# Antibody variants against a Geobacteraceae DUF5659 protein

The target was a DUF5659 domain-containing protein from Geobacteraceae, possibly a single domain of it. The site was a largely helical surface, rich in basic and aromatic side chains, with adjoining strand and loop residues.

Target sequence: MTRPPEFQTTDLDLAAAIMTGTGKQPGAFRQPGQPLVAFEFKDDEATRAIILSYASGDLCQNVKRFAACRAWLYRQAKGVR

Starting antibody Fv: VH: QVQLVQSGAEVKKPGSSVKVSCKASGGTFSNYDISWVRQAPGQGLEYLGEVNPGYDYTNYNKKFKGRVTITADKSTSTAYMELSSLRSEDTAVYYCARDTFYYSPSVKYEAYWGQGTMVTVSS VL: DVVMTQSPLSLPVTLGQPASISCRSSQSLVNANGNTYLNWFQQRPGQSPRRLIYKVSNRDSGVPDRFSGSGSGTDFTLKISRVEAEDVGVYYCMQASGQPDTFGQGTKLEIK

Predicted starting complex, target first:
């Protein structure tokens, strides 16, 4: 039985886009020696689609929902130890 | 240890703008939350907004949206708060505060406050 | 906005006696990650505010153990087990769970 792959990013905007588009909440953690908290999602088809659209500049999302997700994720990152 | 030093007191006319600086020394600047809080004479504390240059994140209290601009300069470890269209009710002491965004066992979790900057708006 | 309501607003206390300050939020401060971002600040006369307690009950570095925080959800308490002369000042609760960050009105602690 194979474990689903995981996608990690320190890009708050990308993490917010994934959360906005998929409804999934990431894990948040800090690797030793890294200044920024990373967000971790399952690397599934829905997540990959958003990553590709984000990278190409073609991603369109509801601005208020994205802003709310982004602010929420920042507060999660602020509390990680 | 981290120290926050703010720019000096200002006297301003209504309708003008003020820009207060907050210089951090000691420690890394790029992964710290710098918040701005004000206190009118004899009143309580009021949050204006925050910046974290590590995430290119800013957030403003909606009460002040359109009048407050918060920025940071990593090269000088300095945060700025600019308040425009000043009114007499903006007379207050303005504080910057840093919160440790990252905590580790070898670094104390601490909050640091600047000494405050009195801004007086009078006609 | 999340409204933070403190009581009492004025707290005269005898040296060596306990003091208790209440703070109530207009909505739950429990975040989805299980954290509750409720802080307590002290402002001595003529000084900048100083954080005493973060995340409900954790003392900041250098804060004496006579200060303790407790509570959950919407109801929170700061206690001073034995008030000392240096404790005179105004105490504020503050929430960072909802946006924007908001403070209570403050509680002025005085020695009677």
């Amino acid at each position: 039985m194979t474990r689903p792959p995981e996608f990690q990013t320190t890009d708050l905007d990308l993490a917010a886009a994934i959360m906005t588009g998929t409804g999934k909440q990431p894990g948040a953690f800090r690797q030793p020696g890294q200044p920024l908290v990373a967000f971790e999602f399952k690397d599934d088809e829905a997540t990959r689609a958003i990553i590709l659209s984000y990278a190409s500049g073609d991603l369109c999302q509801n601005v208020k929902r994205f802003a709310a997700c982004r602010a929420w994720l920042y507060r999660q990152a602020k509390g990680v130890r | 240890q981290v120290q926050l030093v703010q720019s000096g007191a200002e006297v301003k006319k209504p309708g003008s703008s003020v820009k207060v600086s907050c210089k951090a020394s000691g420690g890394t600047f790029s992964n710290y939350d710098i918040s701005w809080v004000r206190q009118a004479p004899g009143q309580g504390l009021e949050y204006l907004g925050e910046v974290n240059p590590g995430y290119d994140y800013t957030n403003y209290n909606k009460k002040f949206k359109g009048r407050v601009t918060i920025t940071a300069d990593k090269s000088t470890s300095t945060a700025y708060m600019e308040l425009s269209s000043l009114r007499s009710e903006d007379t207050a002491v303005y504080y910057c505060a840093r919160d440790t965004f990252y905590y580790s066992p070898s670094v104390k979790y601490e909050a640091y406050w600047g000494q405050g900057t009195m801004v007086t708006v009078s006609s | 906005d999340v409204v933070m309501t403190q009581s009492p607003l004025s707290l005269p206390v005898t040296l060596g006696q306990p003091a208790s300050i209440s703070c109530r939020s207009s909505q739950s401060l429990v975040n989805a990650n299980g954290n509750t971002y409720l802080n307590w600040f002290q402002q001595r006369p003529g000084q900048s505010p100083r954080r005493l307690i973060y995340k409900v009950s954790n003392r900041d570095s250098g804060v004496p153990d006579r200060f303790s925080g407790s509570g959950s959800g919407t109801d929170f308490t700061l206690k001073i087990s034995r008030v000392e002369a240096e404790d005179v000042g105004v105490y504020y609760c503050m929430q960072a769970s909802g946006q924007p960050d908001t403070f209570g009105q403050g509680t002025k602690l005085e020695i009677k």

Residues are numbered sequentially along each chain, not by an antibody convention. Every structure here, and every gain, loss or lack of change, was estimated by computation rather than measured. Each variant was built on and compared with the reference, the best design up to that point, which was initially the starting Fv.

## The helix face and its flanks

Heavy-chain N52M replaced a CDR-H2 asparagine that lay against target Y74 and hydrogen-bonded to it. By the model, the variant was far less likely to bind. No reliable complex emerged, but methionine probably fitted poorly because it is longer and lacks the amide that made the bond.

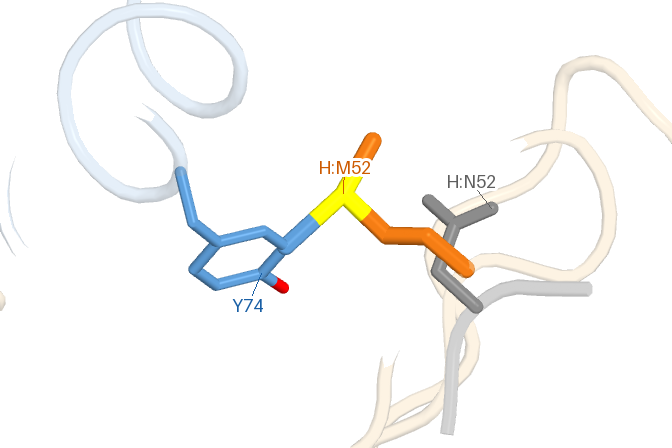
Heavy-chain N52M is shown beside target Y74, with the old side chain gray, the new one orange and the target blue. Here and below, any dashes link polar atoms that lie close in one sampled model; the discussion ignores those that don't recur across predictions.

Light-chain A32N put an amide in place of a CDR-L1 methyl group that rested on target W72. Predicted binding was essentially unchanged. The asparagine only grazed target Q25 and W72, while heavy-chain N31 picked up contact with target L36, so small losses and gains may have cancelled.

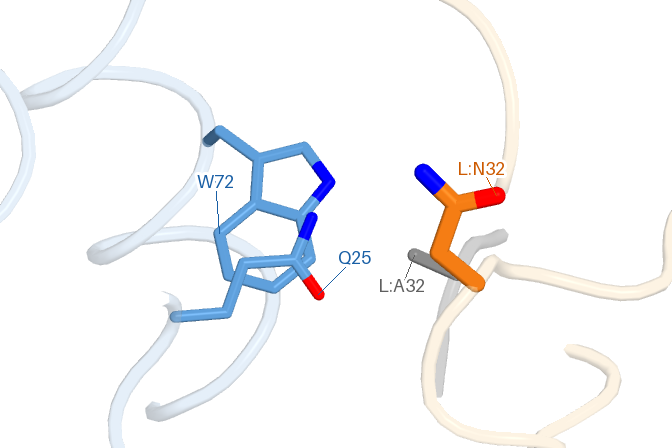
Light-chain A32N is shown with target Q25 and W72.

Light-chain Y37E exchanged a CDR-L1 tyrosine lying against target G79 for an acid. The modelled interaction was about as strong as before. Glutamate scarcely reached G79, and heavy-chain Y103 lost contact with target R81, suggesting that neither original contact contributed much.

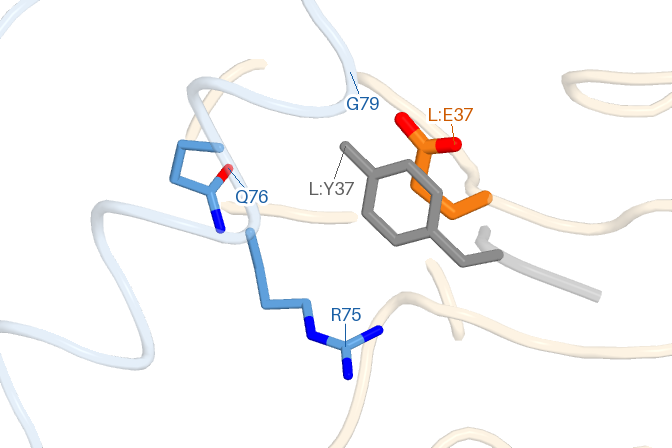
Light-chain Y37E appears with target R75, Q76 and G79.

In CDR-H3, heavy-chain Y102E replaced a ring that leaned on target R30. The mutation was predicted to impair binding. The model could not place this variant with confidence, leaving it unclear why an acid fared poorly near an arginine.

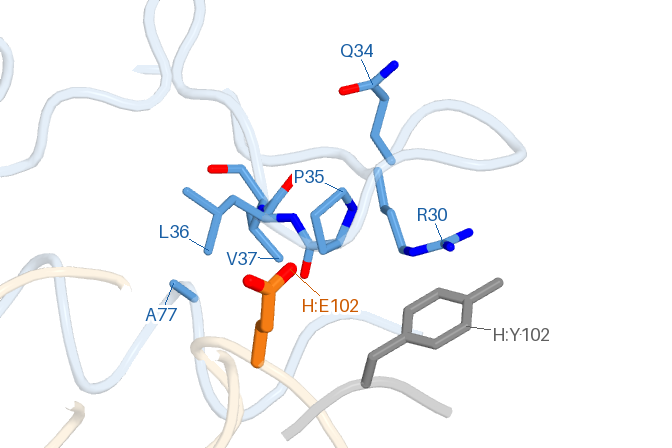
Heavy-chain Y102E is overlaid on the reference pose, with target R30, Q34, P35, L36, V37 and A77.

Heavy-chain F101W enlarged the neighbouring aromatic residue, which sat against target Y74, A77 and K78. Expected affinity stayed about level. Tryptophan kept only the K78 contact, and heavy-chain N31 gained one with target L36. The larger ring seemed to be accommodated without adding useful packing.

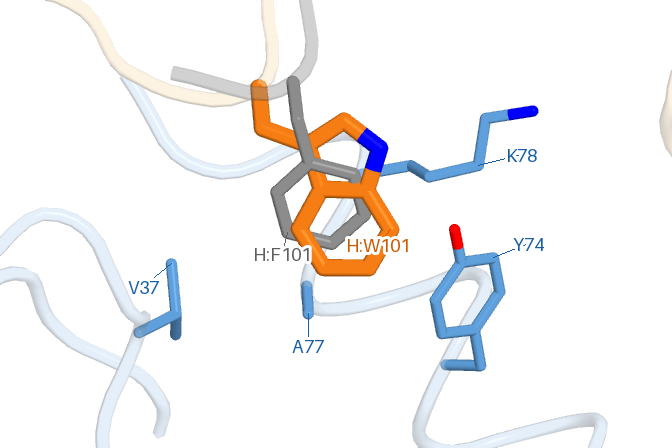
Heavy-chain F101W is shown among target V37, Y74, A77 and K78.

## The patch around target L12 and A71

One variant combined heavy-chain Y57P with light-chain A32S. The CDR-H2 tyrosine had covered target L12, R70, A71 and Y74, and the alanine had touched target W72. The modelled interaction became much weaker, with no dependable structure to inspect. Proline removes a broad ring and constrains the backbone, making it a plausible cause, but the effects of the two mutations were not separated.

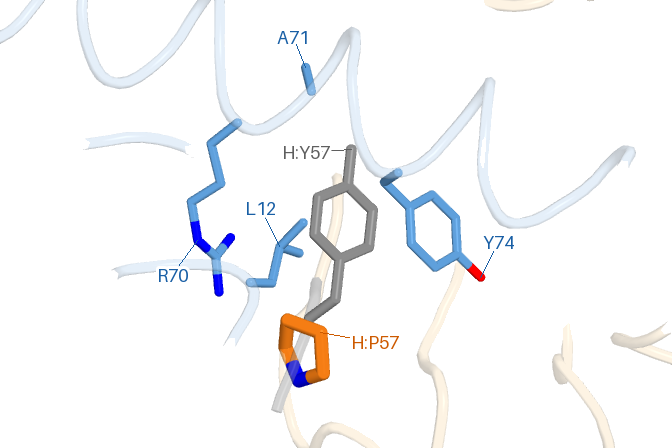
Heavy-chain Y57P is superimposed on the reference pose beside target L12, R70, A71 and Y74.

Heavy-chain Y57R changed only that tyrosine, again removing the ring from target L12, R70, A71 and Y74. It was predicted to diminish binding sharply, and no trustworthy pose was obtained. Lost aromatic packing would account for both results at this position, and a positive charge near target R70 may have added to the cost here.

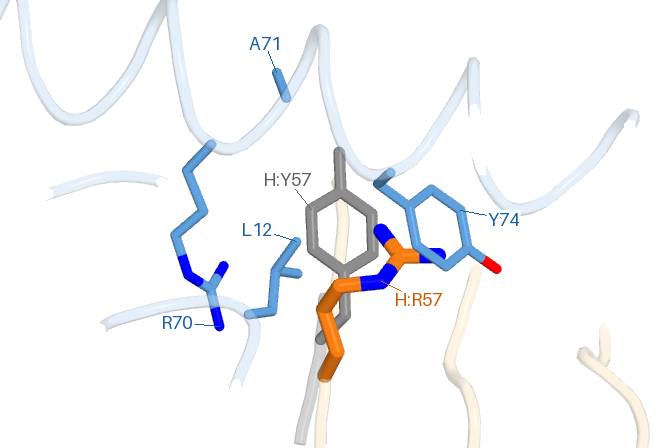
Heavy-chain Y57R is laid over the reference pose, with target L12, R70, A71 and Y74.

## The helix end beneath CDR-L1

Light-chain N31L made a hydrophobic residue of an asparagine that just brushed target Q76. By the model, this variant was about as likely to bind as the reference. Leucine made only glancing contact with target R75 and Q76, while light-chain Y37 gained a hydrogen bond to the R75 backbone. The position may have been too loosely engaged for this exchange to matter.

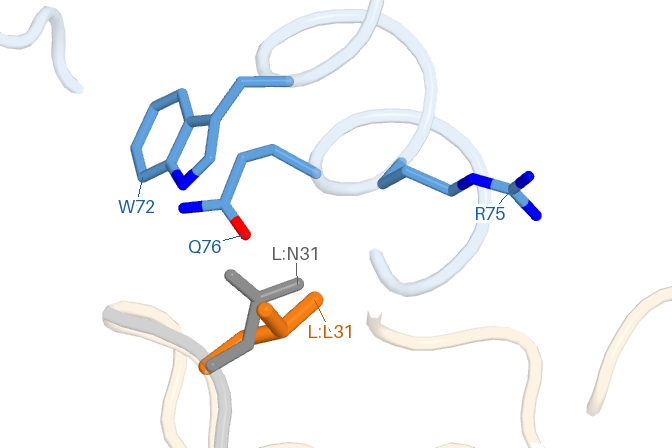
Light-chain N31L is drawn with target W72, R75 and Q76.

Light-chain Y37I replaced the tyrosine on target G79 with a smaller, branched hydrocarbon. It was expected to enhance affinity, and the variant succeeded the starting Fv as the reference. Isoleucine lightly touched target K78 and G79, and the backbone of heavy-chain D56 lost its hydrogen bond to target R70. These contacts did not explain the gain. Since glutamate had been neutral, a compact nonpolar group may have mattered more than simply removing the ring.

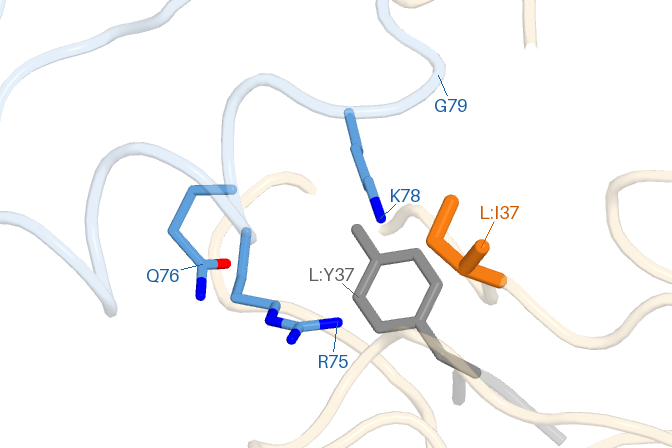
Light-chain Y37I is shown near target R75, Q76, K78 and G79.

## Heavy-chain contacts near target L36 and V37

Heavy-chain F101I removed a ring that, in the new reference, contacted target V37, Y74, A77 and K78, while the residue's backbone hydrogen-bonded to that of target G79. The modelled interaction weakened. Isoleucine retained only K78, although heavy-chain D56 regained its bond to target R70. Tryptophan had also kept only K78 at no apparent cost, so aromatic shape or size may have mattered, though the references differed.

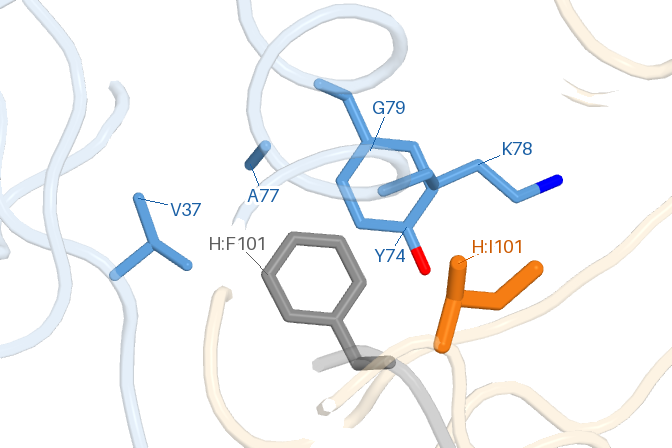
Heavy-chain F101I appears with target V37, Y74, A77, K78 and G79.

Heavy-chain G54T added a side chain to a CDR-H2 glycine in marginal contact with target L36. This was expected to reduce affinity. Threonine engaged L36 no better, and heavy-chain N31 lost contact with target P35. Elsewhere, the heavy-chain Y55 backbone bonded to target R70, and light-chain N33 met target A28 and bonded to its backbone. Glycine perhaps allowed a loop shape that threonine disturbed.

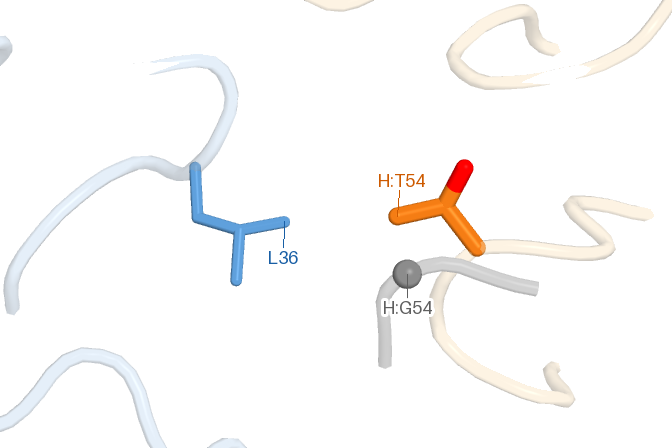
Heavy-chain G54T is shown next to target L36.

## The rim at target Q76, W72 and R30

Light-chain N31V altered the asparagine that now rested against target Q76. The model rated the variant less likely to bind. Valine kept that contact and heavy-chain D56 recovered its bond to target R70, but heavy-chain Y57 lost its packing against R70. Because leucine had been tolerated earlier, branching next to the backbone was a likelier problem than hydrophobicity.

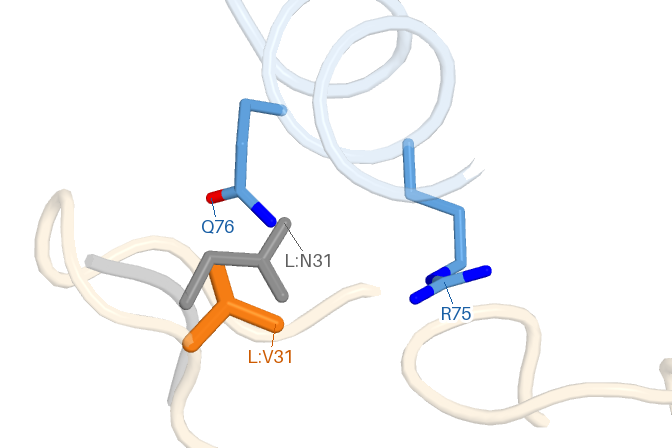
Light-chain N31V is drawn beside target R75 and Q76.

Light-chain A32H placed a ring where alanine touched target W72 and made a backbone hydrogen bond to target Q76. The mutation was predicted to diminish binding. Histidine contacted target W72 and Q25 and hydrogen-bonded to Q25, and heavy-chain D56 again bonded to target R70, but the Q76 bond disappeared. The ring may have displaced the loop in a way that the smaller asparagine had not.

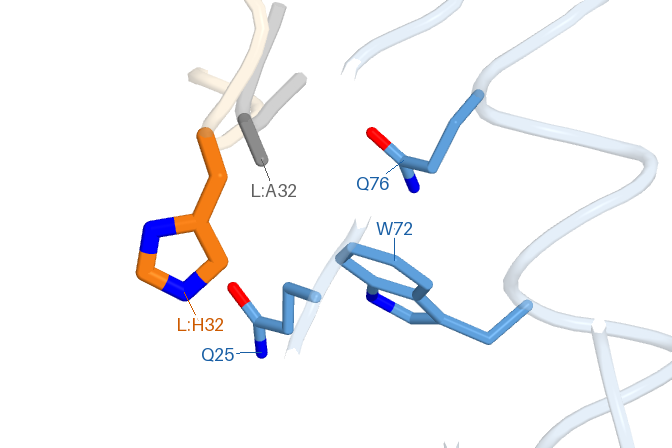
Light-chain A32H appears with target Q25, W72 and Q76.

Heavy-chain Y102D and light-chain N31L came together, replacing residues that lay against target R30 and Q76, respectively. The pair was predicted to boost binding, and both mutations passed into the reference. Each new residue kept its predecessor's contact, and the heavy-chain F101 backbone gained a hydrogen bond to target R30. A short acid might suit that arginine, although the glutamate result argued against charge alone. Leucine had been neutral by itself, but in an earlier reference, so neither mutation could take sole credit.

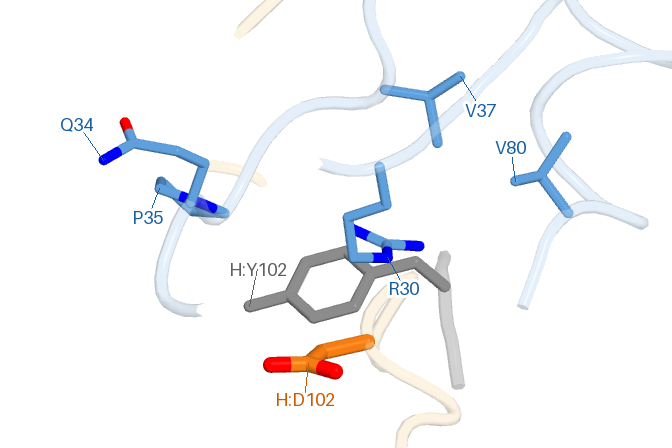
Heavy-chain Y102D is shown with target R30, Q34, P35, V37 and V80.

## The basic pair, target R75 and K78

Light-chain G98L added bulk to a CDR-L3 glycine at the edge of contact with target R75. The modelled interaction grew stronger, and this variant became the reference. Leucine itself still only skimmed R75. New packing appeared between heavy-chain D33 and target K78, heavy-chain Y103 and target R30, and light-chain L31 and target G79, while light-chain N33 lost a hydrogen bond to the target Q76 backbone. The benefit was probably indirect, through a shift in how the loops settled.

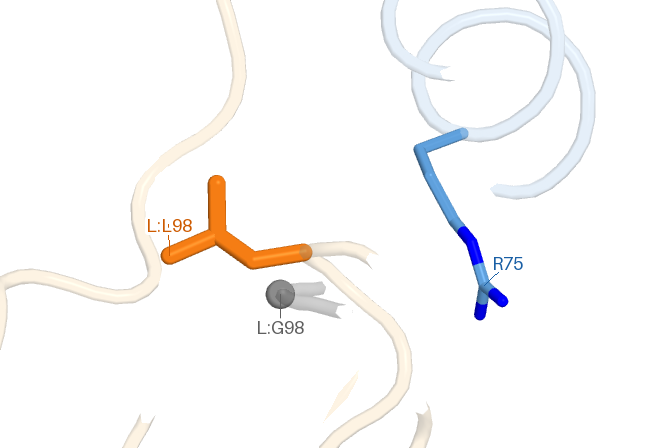
Light-chain G98L is drawn next to target R75.

Heavy-chain D33E was paired with light-chain A96G. The CDR-H1 aspartate had hydrogen-bonded to target Y74 and lain against target K78 in a salt bridge, while the CDR-L3 alanine's backbone had bonded to target R75. Expected affinity hardly moved, and neither mutation was kept. The hydrogen bonds and salt bridge survived, which may explain the tolerance, although glutamate packed against Y74 instead of K78. Light-chain K55 gained contact with target R81, and light-chain L31 lost it with target G79.

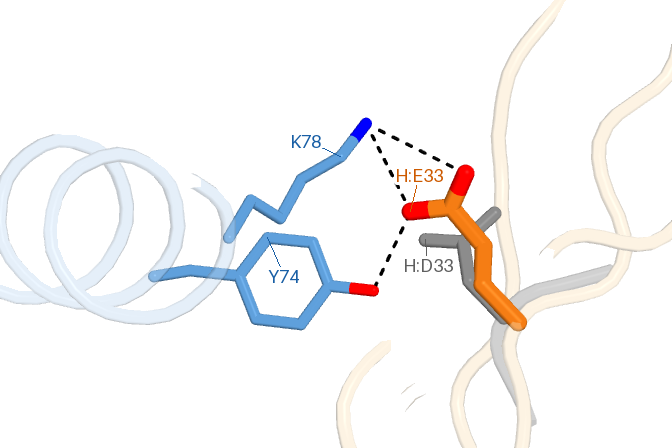
Heavy-chain D33E is shown with target Y74 and K78.

## The whole interface

The best design carried heavy-chain Y102D and light-chain N31L, Y37I and G98L. By the model, it was far more likely to bind than the starting Fv, and its interface was predicted with confidence.

Best design: VH: QVQLVQSGAEVKKPGSSVKVSCKASGGTFSNYDISWVRQAPGQGLEYLGEVNPGYDYTNYNKKFKGRVTITADKSTSTAYMELSSLRSEDTAVYYCARDTFDYSPSVKYEAYWGQGTMVTVSS VL: DVVMTQSPLSLPVTLGQPASISCRSSQSLVLANGNTILNWFQQRPGQSPRRLIYKVSNRDSGVPDRFSGSGSGTDFTLKISRVEAEDVGVYYCMQASLQPDTFGQGTKLEIK

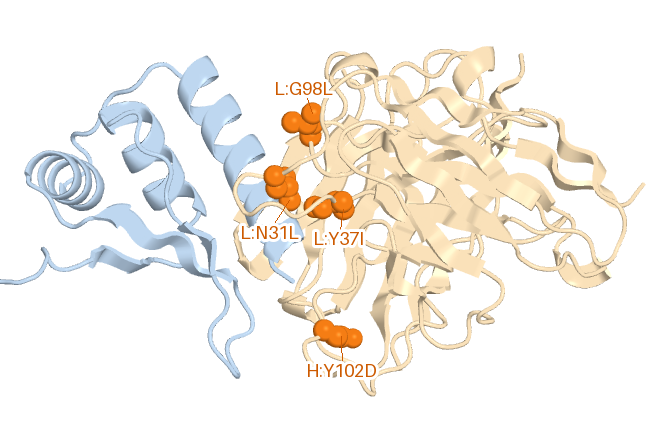
The whole complex is shown with the target pale blue, the antibody pale orange and the side chains that differ from the start as orange spheres.

The predictions favored aromatic packing around target L12 and Y74, supplied by heavy-chain Y55 and Y57, with a short hydrogen-bonding side chain, heavy-chain N52, against Y74. Acids met the basic residues of the helix: heavy-chain D33 and E50 paired with target K78, and heavy-chain E50 and light-chain D101 with target R75. The roles of Y55, E50 and D101 in the binder rested on modelled contacts alone, since none was mutated.

Around that core, the model preferred an aromatic residue at heavy-chain 101, glycine at heavy-chain 54, a small residue at light-chain 32, and aliphatic side chains at light-chain 37 and 98. Aspartate at heavy-chain 102 and leucine at light-chain 31 were favored as a pair. The predictions weighed most heavily against methionine at heavy-chain 52 and the replacements tried for heavy-chain Y57. They also disfavored isoleucine at heavy-chain 101, glutamate at heavy-chain 102, threonine at heavy-chain 54, valine at light-chain 31 and histidine at light-chain 32.